Side-chain swaps in a nanobody against a Thermoflavifilum receiver domain protein

The target is a response regulator receiver domain-containing protein from Thermoflavifilum.

Target sequence: MAQYPLKKIFLIDDDPIHQQIAVLMLQKAEVVKEVISFHEAQAALDYIRAHETEPEALPEVILLDLNMPVMDGWAFLDAFEQIRDGLLASVRIFIYTSSINYHDRLRAHQYPSVTGYLVKPLSREDIQRIADISHS

Starting nanobody: EVQLVESGGGLVQPGGSLRLSCAASGFTHPILAMAWFRQAPGKEREFVAESAKGWTPLYGASVVGRFTMSRDDSKNTVYLQMNSLRAEDTAVYYCAALVRLAPRFYEMYWGQGTLVTVSS

Computed backbone of the complex, before any changes:
């Protein structure tokens, strides 16, 4: 059994407080060896494009906020679907949002890369669901 | 024939509890999610809860903390446990199934509804 279920998670969220809380919870739970935070969705996308053939640089899981300025989570999902092949095809996305609007939940179901829809704040049950990715 | 069959509705006093069931049958395409909605007289249909395999359940703001959704995949059945019921929970409760018919094409199927009345 691995000491850390996951090696790398990307956290894409413009809210610095939500970022800090999520990183702390993931680190305390020992779910992942490394969390890389992005405060802008475009920056995360640029990083992924630059490293798409480098397994060590790519995440196993992305936690993605929907409501972000400039490029929102939906625009990120659309862009990611256009490049999702090779090593990127195995990347799993959990939407991590304050939205309880069912239209948002329904829309999320339409993206094959989305594996879950988590409502802020991150719970222990949510953390366990993320950790369980390593067993599937 | 596609069917969603709700049961468990009835009359209950404020503060009471009810458990609704919805059994799905006859679906030839994958069911992505099952959900509960409700409609009170003179109001628009309101989202109550949704469950999907591998996803955390989602609840509407008016019921979170009081209602709990669960599923029995072996029976293609979902349940809605409604606790601490209030008069404003009086409504017809509808089961719904979200079905993927093709990549990025889905359709929502609805049951006939079950009446819940919360009254002294």
């Amino acid at each position: 059994m691995a000491q850390y279920p996951l090696k790398k998670i990307f956290l894409i969220d413009d809210d610095p407080i939500h970022q800090q809380i999520a990183v702390l919870m993931l680190q305390k739970a020992e779910v992942v060896k490394e969390v890389i935070s992005f405060h802008e969705a475009q920056a995360a996308l640029d990083y992924i494009r630059a490293h798409e053939t480098e397994p060590e640089a790519l995440p196993e899981v992305i936690l993605l906020d929907l409501n972000m300025p400039v490029m929102d989570g939906w625009a990120f999902l659309d862009a990611f679907e256009q490049i999702r092949d090779g090593l990127l095809a195995s990347v799993r996305i959990f939407i991590y949002t304050s939205s309880i609007n069912y239209h948002d939940r329904l829309r999320a179901h339409q993206y094959p890369s989305v594996t879950g829809y988590l409502v802020k704040p991150l719970s222990r049950e949510d953390i366990q669901r993320i950790a369980d990715i390593s067993h599937s | 024939e596609v069917q969603l069959v709700e049961s468990g509705g009835g009359l209950v006093q404020p503060g009471g509890s009810l458990r609704l069931s919805c059994a799905a049958s006859g679906f030839t395409h994958p069911i992505l999610a099952m959900a509960w909605f409700r409609q009170a007289p003179g109001k628009e249909r309101e989202f109550v809860a949704e469950s999907a395999k591998g996803w955390t359940p989602l609840y509407g703001a008016s019921v979170v903390g009081r209602f709990t959704m669960s599923r029995d995949d072996s029976k293609n059945t979902v349940y809605l446990q409604m606790n601490s019921l209030r008069a404003e929970d009086t409504a017809v409760y509808y089961c719904a199934a979200l079905v993927r018919l093709a990549p990025r094409f889905y359709e929502m199927y609805w049951g006939q509804g079950t009446l819940v009345t919360v009254s002294s």

All structures and outcomes here are computed predictions of the interface, and none has been checked by experiment.

The first design makes the swap Y106->V in the binder's CDR3 (numbering is sequential along each chain), and it outperforms the starting nanobody in silico. Valine rests against target Q110, as tyrosine did. Farther off, binder T56 gains hydrogen bonds to the backbone of target Y117 and binder L58 reaches target Y102, while binder G54 loses a hydrogen bond to target R129. The smaller side chain may let the nanobody settle differently. V106 is carried forward.

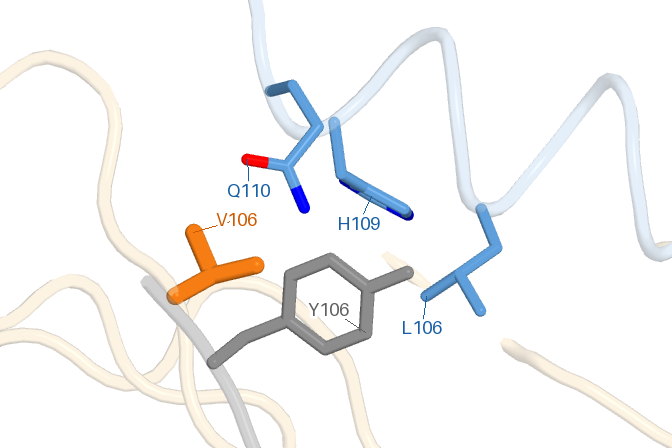
Y106->V near target L106, H109 and Q110, with the old side chain gray, the new one orange and target residues blue. Each close-up shows one of several predicted models, with close polar atoms joined by dashes; the discussion ignores those that don't recur across predictions.

The next design combines L32->I in CDR1, A52->Y and P57->K in CDR2, and L98->G in CDR3. It underperforms the best design so far by a wide margin in silico, with no reliable placement on the target. The first three positions only grazed the target, but binder L98 lay against target L106 and H109. Glycine would remove that packing, and tyrosine may be too bulky for position 52, though no single swap can be blamed.

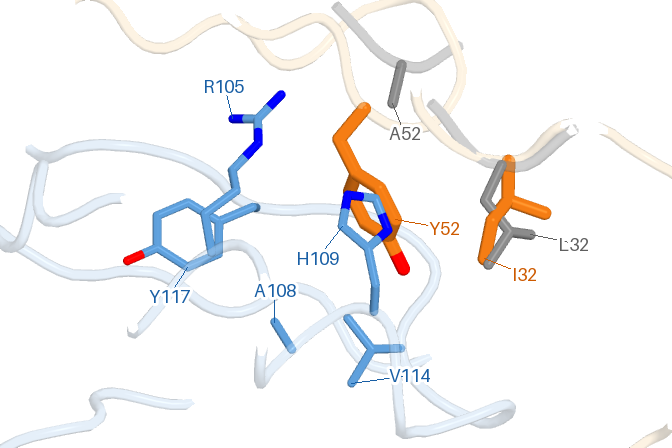
A52->Y and L32->I, overlaid on the earlier pose, with target R105, A108, H109, V114 and Y117.

Together, A52->V, L58->I, L98->P and V106->D are predicted to be severely damaging. The modelled complex is too uncertain to show new contacts. Previously, binder L58 touched target I100, Y102 and R105, while binder L98 and V106 covered helical target residues L106, H109 and Q110. Proline could distort CDR3, and aspartate puts a charge where a nonpolar group sat, but these effects cannot be separated.

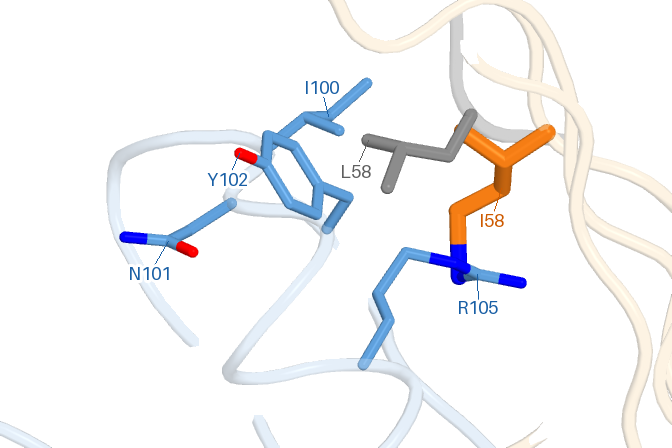
L58->I beside target I100, N101, Y102 and R105.

With G54->F in CDR2, the modelled interface improves greatly. Glycine has no side chain and only skimmed target F94, T115, G116 and R129. The phenyl ring now packs against target F94, T115, R129, D132 and I133, probably covering a patch formed by hydrophobic residues and the carbon portions of polar ones. Binder W55 gives up its packing on target T115, while binder T56 gains packing and a hydrogen bond with target V119. F54 joins V106 in the best design so far.

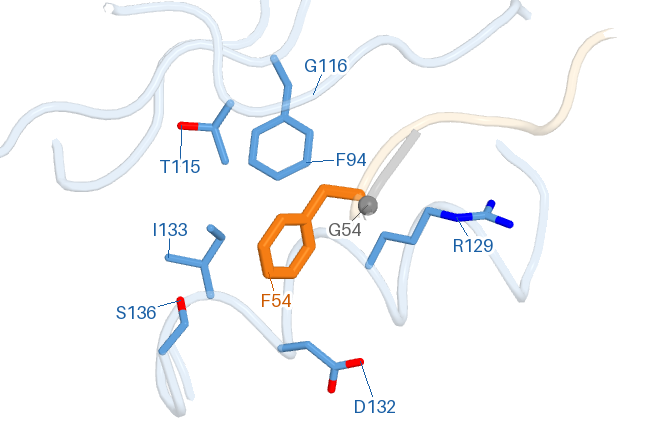
G54->F among target F94, T115, G116, R129, D132, I133 and S136.

The CDR3 swap F105->L is predicted to be tolerated, with no clear gain. Phenylalanine only brushed target Q110, and leucine makes no lasting contact, so the ring seems to contribute little. The swap is not kept.

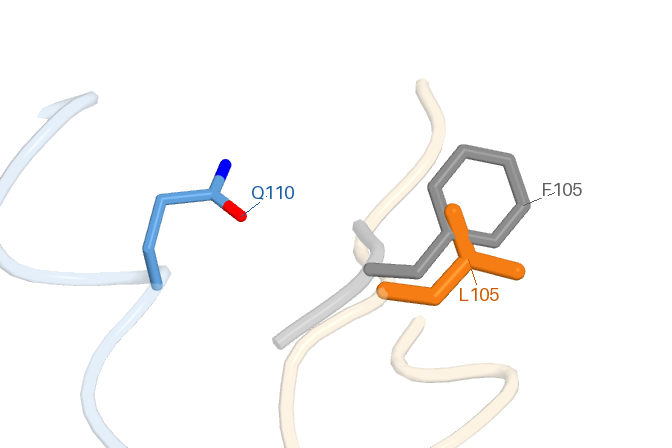
F105->L with target Q110.

Another design joins H29->G and A35->P in CDR1 with P103->R and F105->K in CDR3, a combination predicted to be advantageous. Binder P35 touches target Y102, which alanine did not. Binder position 103 trades glancing contact with target Q110 and P112 for a salt bridge to target E81, although the arginine also approaches the positive target R84. Binder G29 and K105 have no stable partners.

Elsewhere, binder E50 gains packing on target H109, and binder R104 loses its hold on target Q110 and Y111. The new packing and salt bridge are plausible contributors, but this design isolates neither. All four swaps are carried forward.

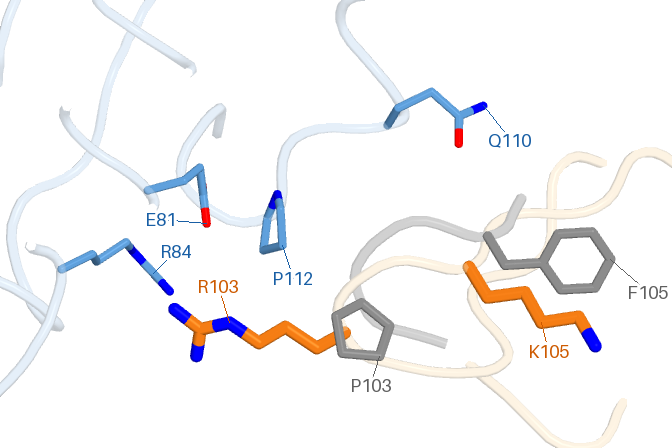
P103->R and F105->K with target E81, R84, Q110 and P112.

R103->L in CDR3 leaves the modelled interface about as good as before. Leucine gives up the salt bridge to target E81, escapes the like charge of target R84 and leans on target P112. These changes may cancel out, and the salt bridge appears dispensable. The best design so far retains R103.

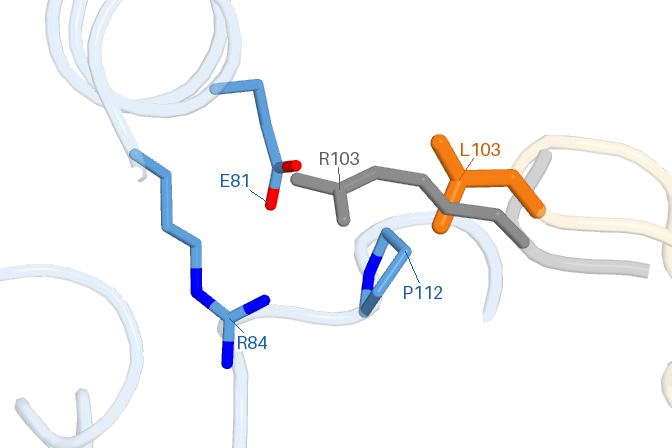
R103->L with target E81, R84 and P112.

After T56->M in CDR2, the modelled interface deteriorates sharply. Threonine hydrogen-bonded to target D126 and to the backbone of target Y117 and V119. Methionine has no hydroxyl for these bonds. It lies against target R129 and keeps only the backbone hydrogen bond to target R105. The disturbance spreads, as binder F54 loses target F94 and its backbone pairing with target Y117, and binder L32 loses target H109. A short polar side chain seems to help seat this whole loop.

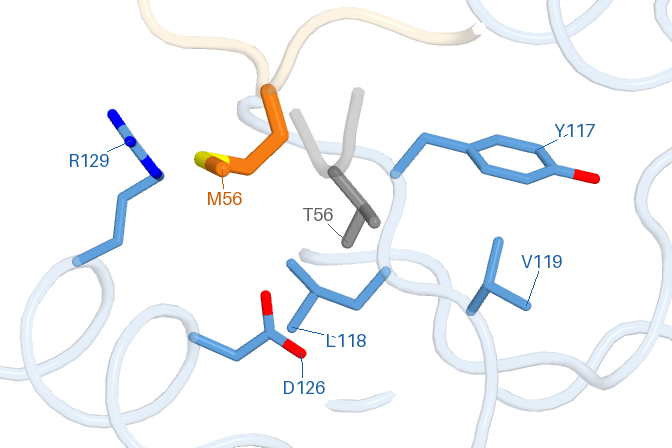
T56->M with target Y117, L118, V119, D126 and R129.

A design carrying A33->V and P35->K in CDR1, plus R100->I and R104->Q in CDR3, heavily underperforms in silico and yields no trustworthy binding geometry. Binder R100 had hydrogen-bonded to the backbone of target H109 and touched target P112, and binder P35 had met target Y102. The other two positions were marginal. Losing the arginine or crowding a lysine against the tyrosine could each be costly, but the cause is unresolved.

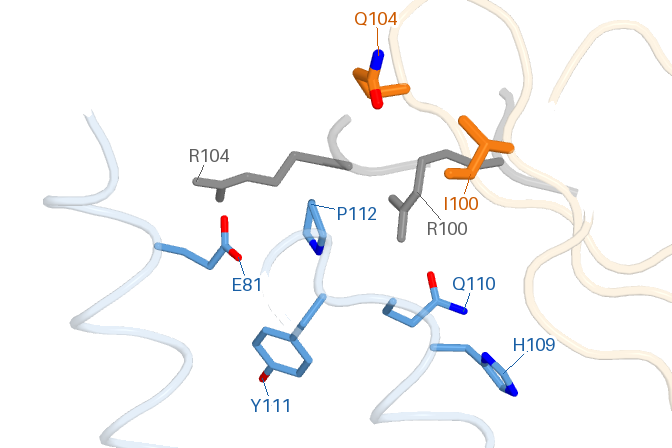
R100->I and R104->Q, overlaid on the earlier pose, with target E81 and H109 through P112.

F54->Y in CDR2 performs on a par with the best design so far in silico. Tyrosine preserves the packing on target F94, T115, R129 and I133 and the backbone pairing with target Y117, though not the contact with target D132. Binder R104 picks up target P112, while binder E50 stops packing on target H109. Either six-membered ring appears to suit this patch, and F54 stays.

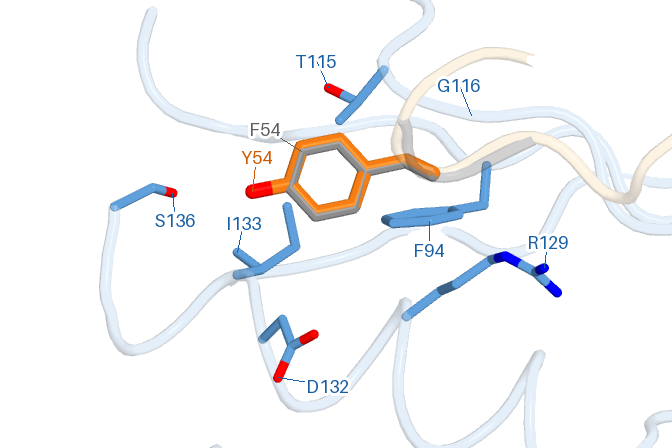
F54->Y among target F94, T115, R129, D132 and I133.

The swap L98->F in CDR3 is predicted to be damaging. Phenylalanine meets the same target residues as leucine, L106 and H109, yet packing is lost between binder P35 and target Y102, binder E50 and target H109, and binder W55 and target V114. The larger, rigid ring may prop the surfaces apart, so leucine is retained.

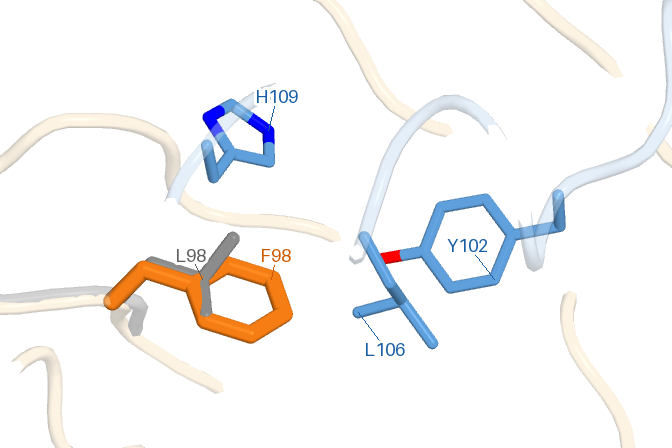
L98->F with target Y102, L106 and H109.

With K53->G in CDR2, the design underperforms in silico. Lysine hardly reached target T115, and glycine hardly reaches target R129, so direct contacts explain little. Among its neighbours, binder F54 loses its backbone pairing with target Y117 and binder T56 its hydrogen bond to target V119. New contacts from binder W55 to target T115 and binder V106 to target Q110 do not compensate. Glycine's flexibility may loosen the loop.

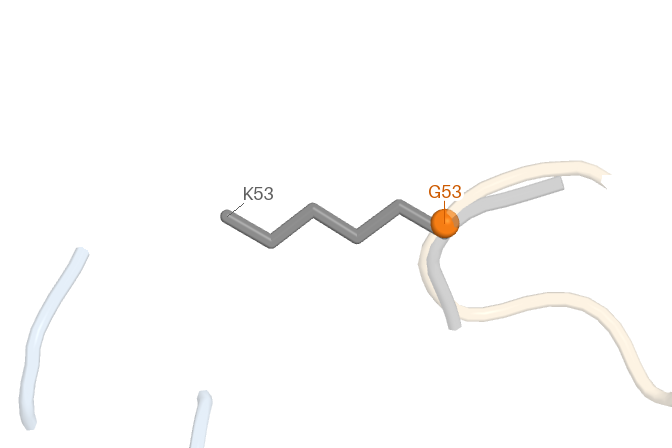
K53->G, with no target residue near enough to be drawn.

When CDR2 takes E50->D, T56->F, P57->D and L58->F at once, the modelled interface deteriorates badly. Binder D50 keeps the salt bridge to target R105, D57 remains peripheral, and F58 adds contact with target Y117. Binder F56 spreads over target L118, E125, D126 and R129 but lacks threonine's hydrogen bonds to target Y117, V119 and D126. Binder F54 also slips off target F94 and T115. Added aromatic packing seems a poor exchange for those interactions, although any of the swaps may share the blame.

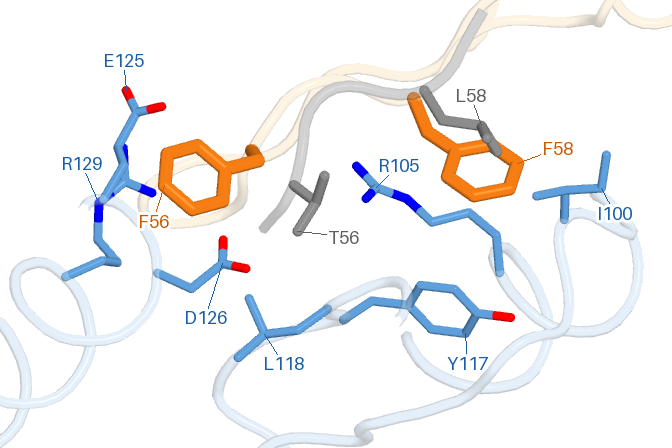
T56->F and L58->F with target I100, R105, Y117, L118, E125, D126 and R129.

On its own, T56->I is predicted to be damaging. Isoleucine branches at the same carbon as threonine and preserves the backbone bonds to target R105 and Y117, along with packing on target V119. It cannot make the side-chain hydrogen bonds to target Y117, V119 and D126. The loss is smaller than with methionine, which suggests that keeping the backbone seated helps but does not replace the hydroxyl.

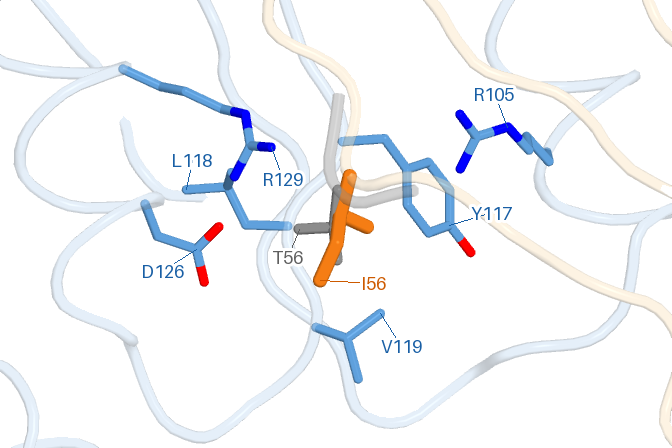
T56->I with target R105, Y117, L118, V119, D126 and R129.

Next come F54->H in CDR2 and R100->V, R104->T and V106->L in CDR3, and the design strongly underperforms in silico. Histidine, smaller and more polar than phenylalanine, only skims target T115, G116 and R129. Binder V100 loses the arginine's contacts with target H109 and P112, and binder T56 lets go of target V119. Binder T104 stays marginal, while binder L106 adds contact with target H109. The losses at binder positions 54 and 100 are likely causes, though neither is tested alone.

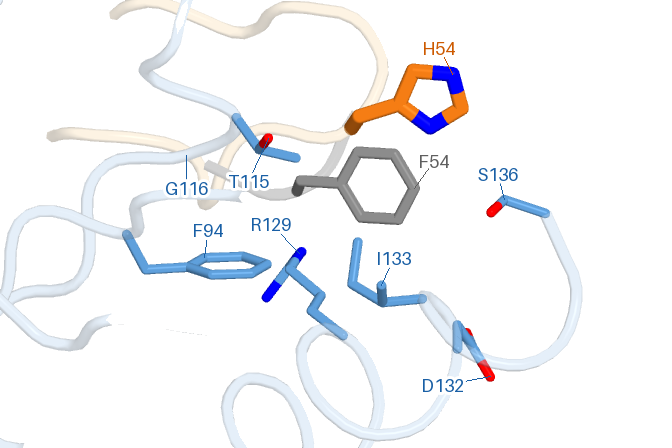
F54->H among target F94, T115, G116, R129, D132 and I133.

The set L32->G, F54->I, L58->E and R103->K, spanning all three CDRs, is predicted to be highly damaging, and no dependable pose emerges. Binder L32 had rested on target H109, binder F54 on the patch around target F94, and binder L58 on target I100, Y102 and R105. Removing one side chain, shrinking another and charging a third probably strips away too much nonpolar packing. Lysine at least preserves the charge at binder position 103.

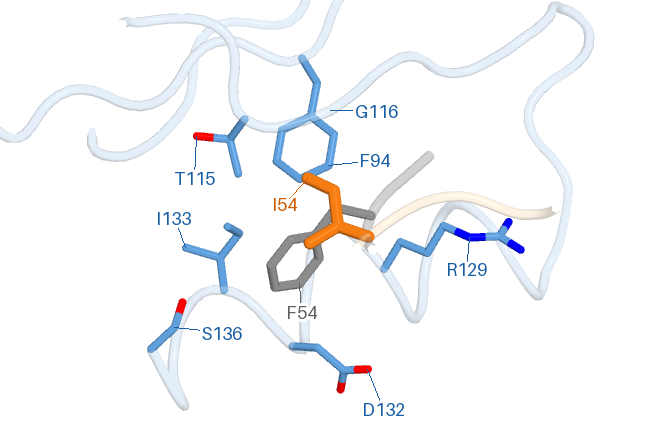
F54->I, overlaid on the earlier pose, with target F94, T115, R129, D132 and I133.

Taken alone, L58->I in CDR2 is predicted to be tolerated, making little difference. Isoleucine keeps target Y102 and R105 while losing target I100. This hints that the earlier combination containing it suffered mainly from its other swaps, although the background has since changed. The best design so far keeps L58.

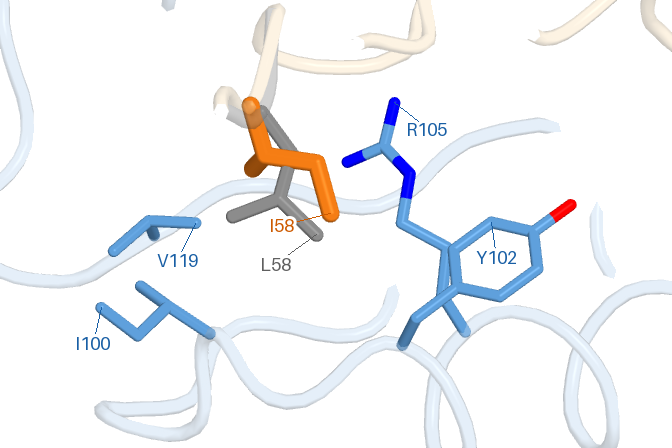
L58->I with target I100, Y102, R105 and V119.

With T56->K in CDR2, the modelled interface deteriorates. Lysine retains the backbone bonds to target R105 and Y117 and the packing on target V119, and it forms a salt bridge with target D126. However, it sits near the positive target R129 and lacks threonine's side-chain bonds to the target backbone. As with isoleucine, the missing hydroxyl is the likeliest explanation, and the swap is dropped.

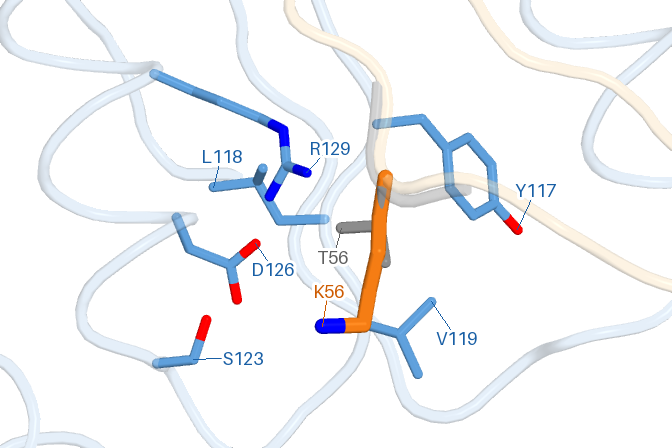
T56->K with target Y117, L118, V119, S123, D126 and R129.

The best design overall carries H29->G, A35->P, G54->F, P103->R, F105->K and Y106->V. It far outperforms the starting nanobody in silico, and its interface is predicted with confidence.

Final sequence: EVQLVESGGGLVQPGGSLRLSCAASGFTGPILAMPWFRQAPGKEREFVAESAKFWTPLYGASVVGRFTMSRDDSKNTVYLQMNSLRAEDTAVYYCAALVRLARRKVEMYWGQGTLVTVSS

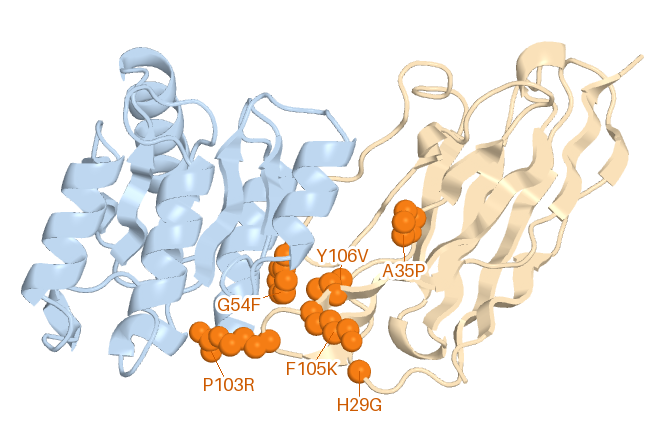
The whole final complex, with the target pale blue, the binder pale orange and side chains that differ from the start as orange spheres.

Against this target, the predictions favor a binder anchored by CDR2. Binder position 54 does best with phenylalanine or tyrosine over target F94, T115, R129 and I133. Binder position 56 prefers threonine, whose hydroxyl can reach target D126 and the backbone of target Y117 and V119. Between them, binder W55, never swapped here, lies across target R105, A108, H109, V114, G116 and Y117. The acidic binder E50 pairs with target R105, and either leucine or isoleucine serves at binder position 58.

Around that core, binder P35, F37 and F47 gather on target Y102. Along the same target helix, the predictions favor leucine over phenylalanine at binder position 98 and valine over tyrosine at binder position 106, while binder R100 bonds to the backbone of target H109. Binder positions 103 and 105 appear more forgiving. The models argue against larger side chains lacking the hydroxyl at 56, glycine at 53 and changes to several established contacts at once. They reward filling unused space while keeping the hydrogen bonds of CDR2 in place.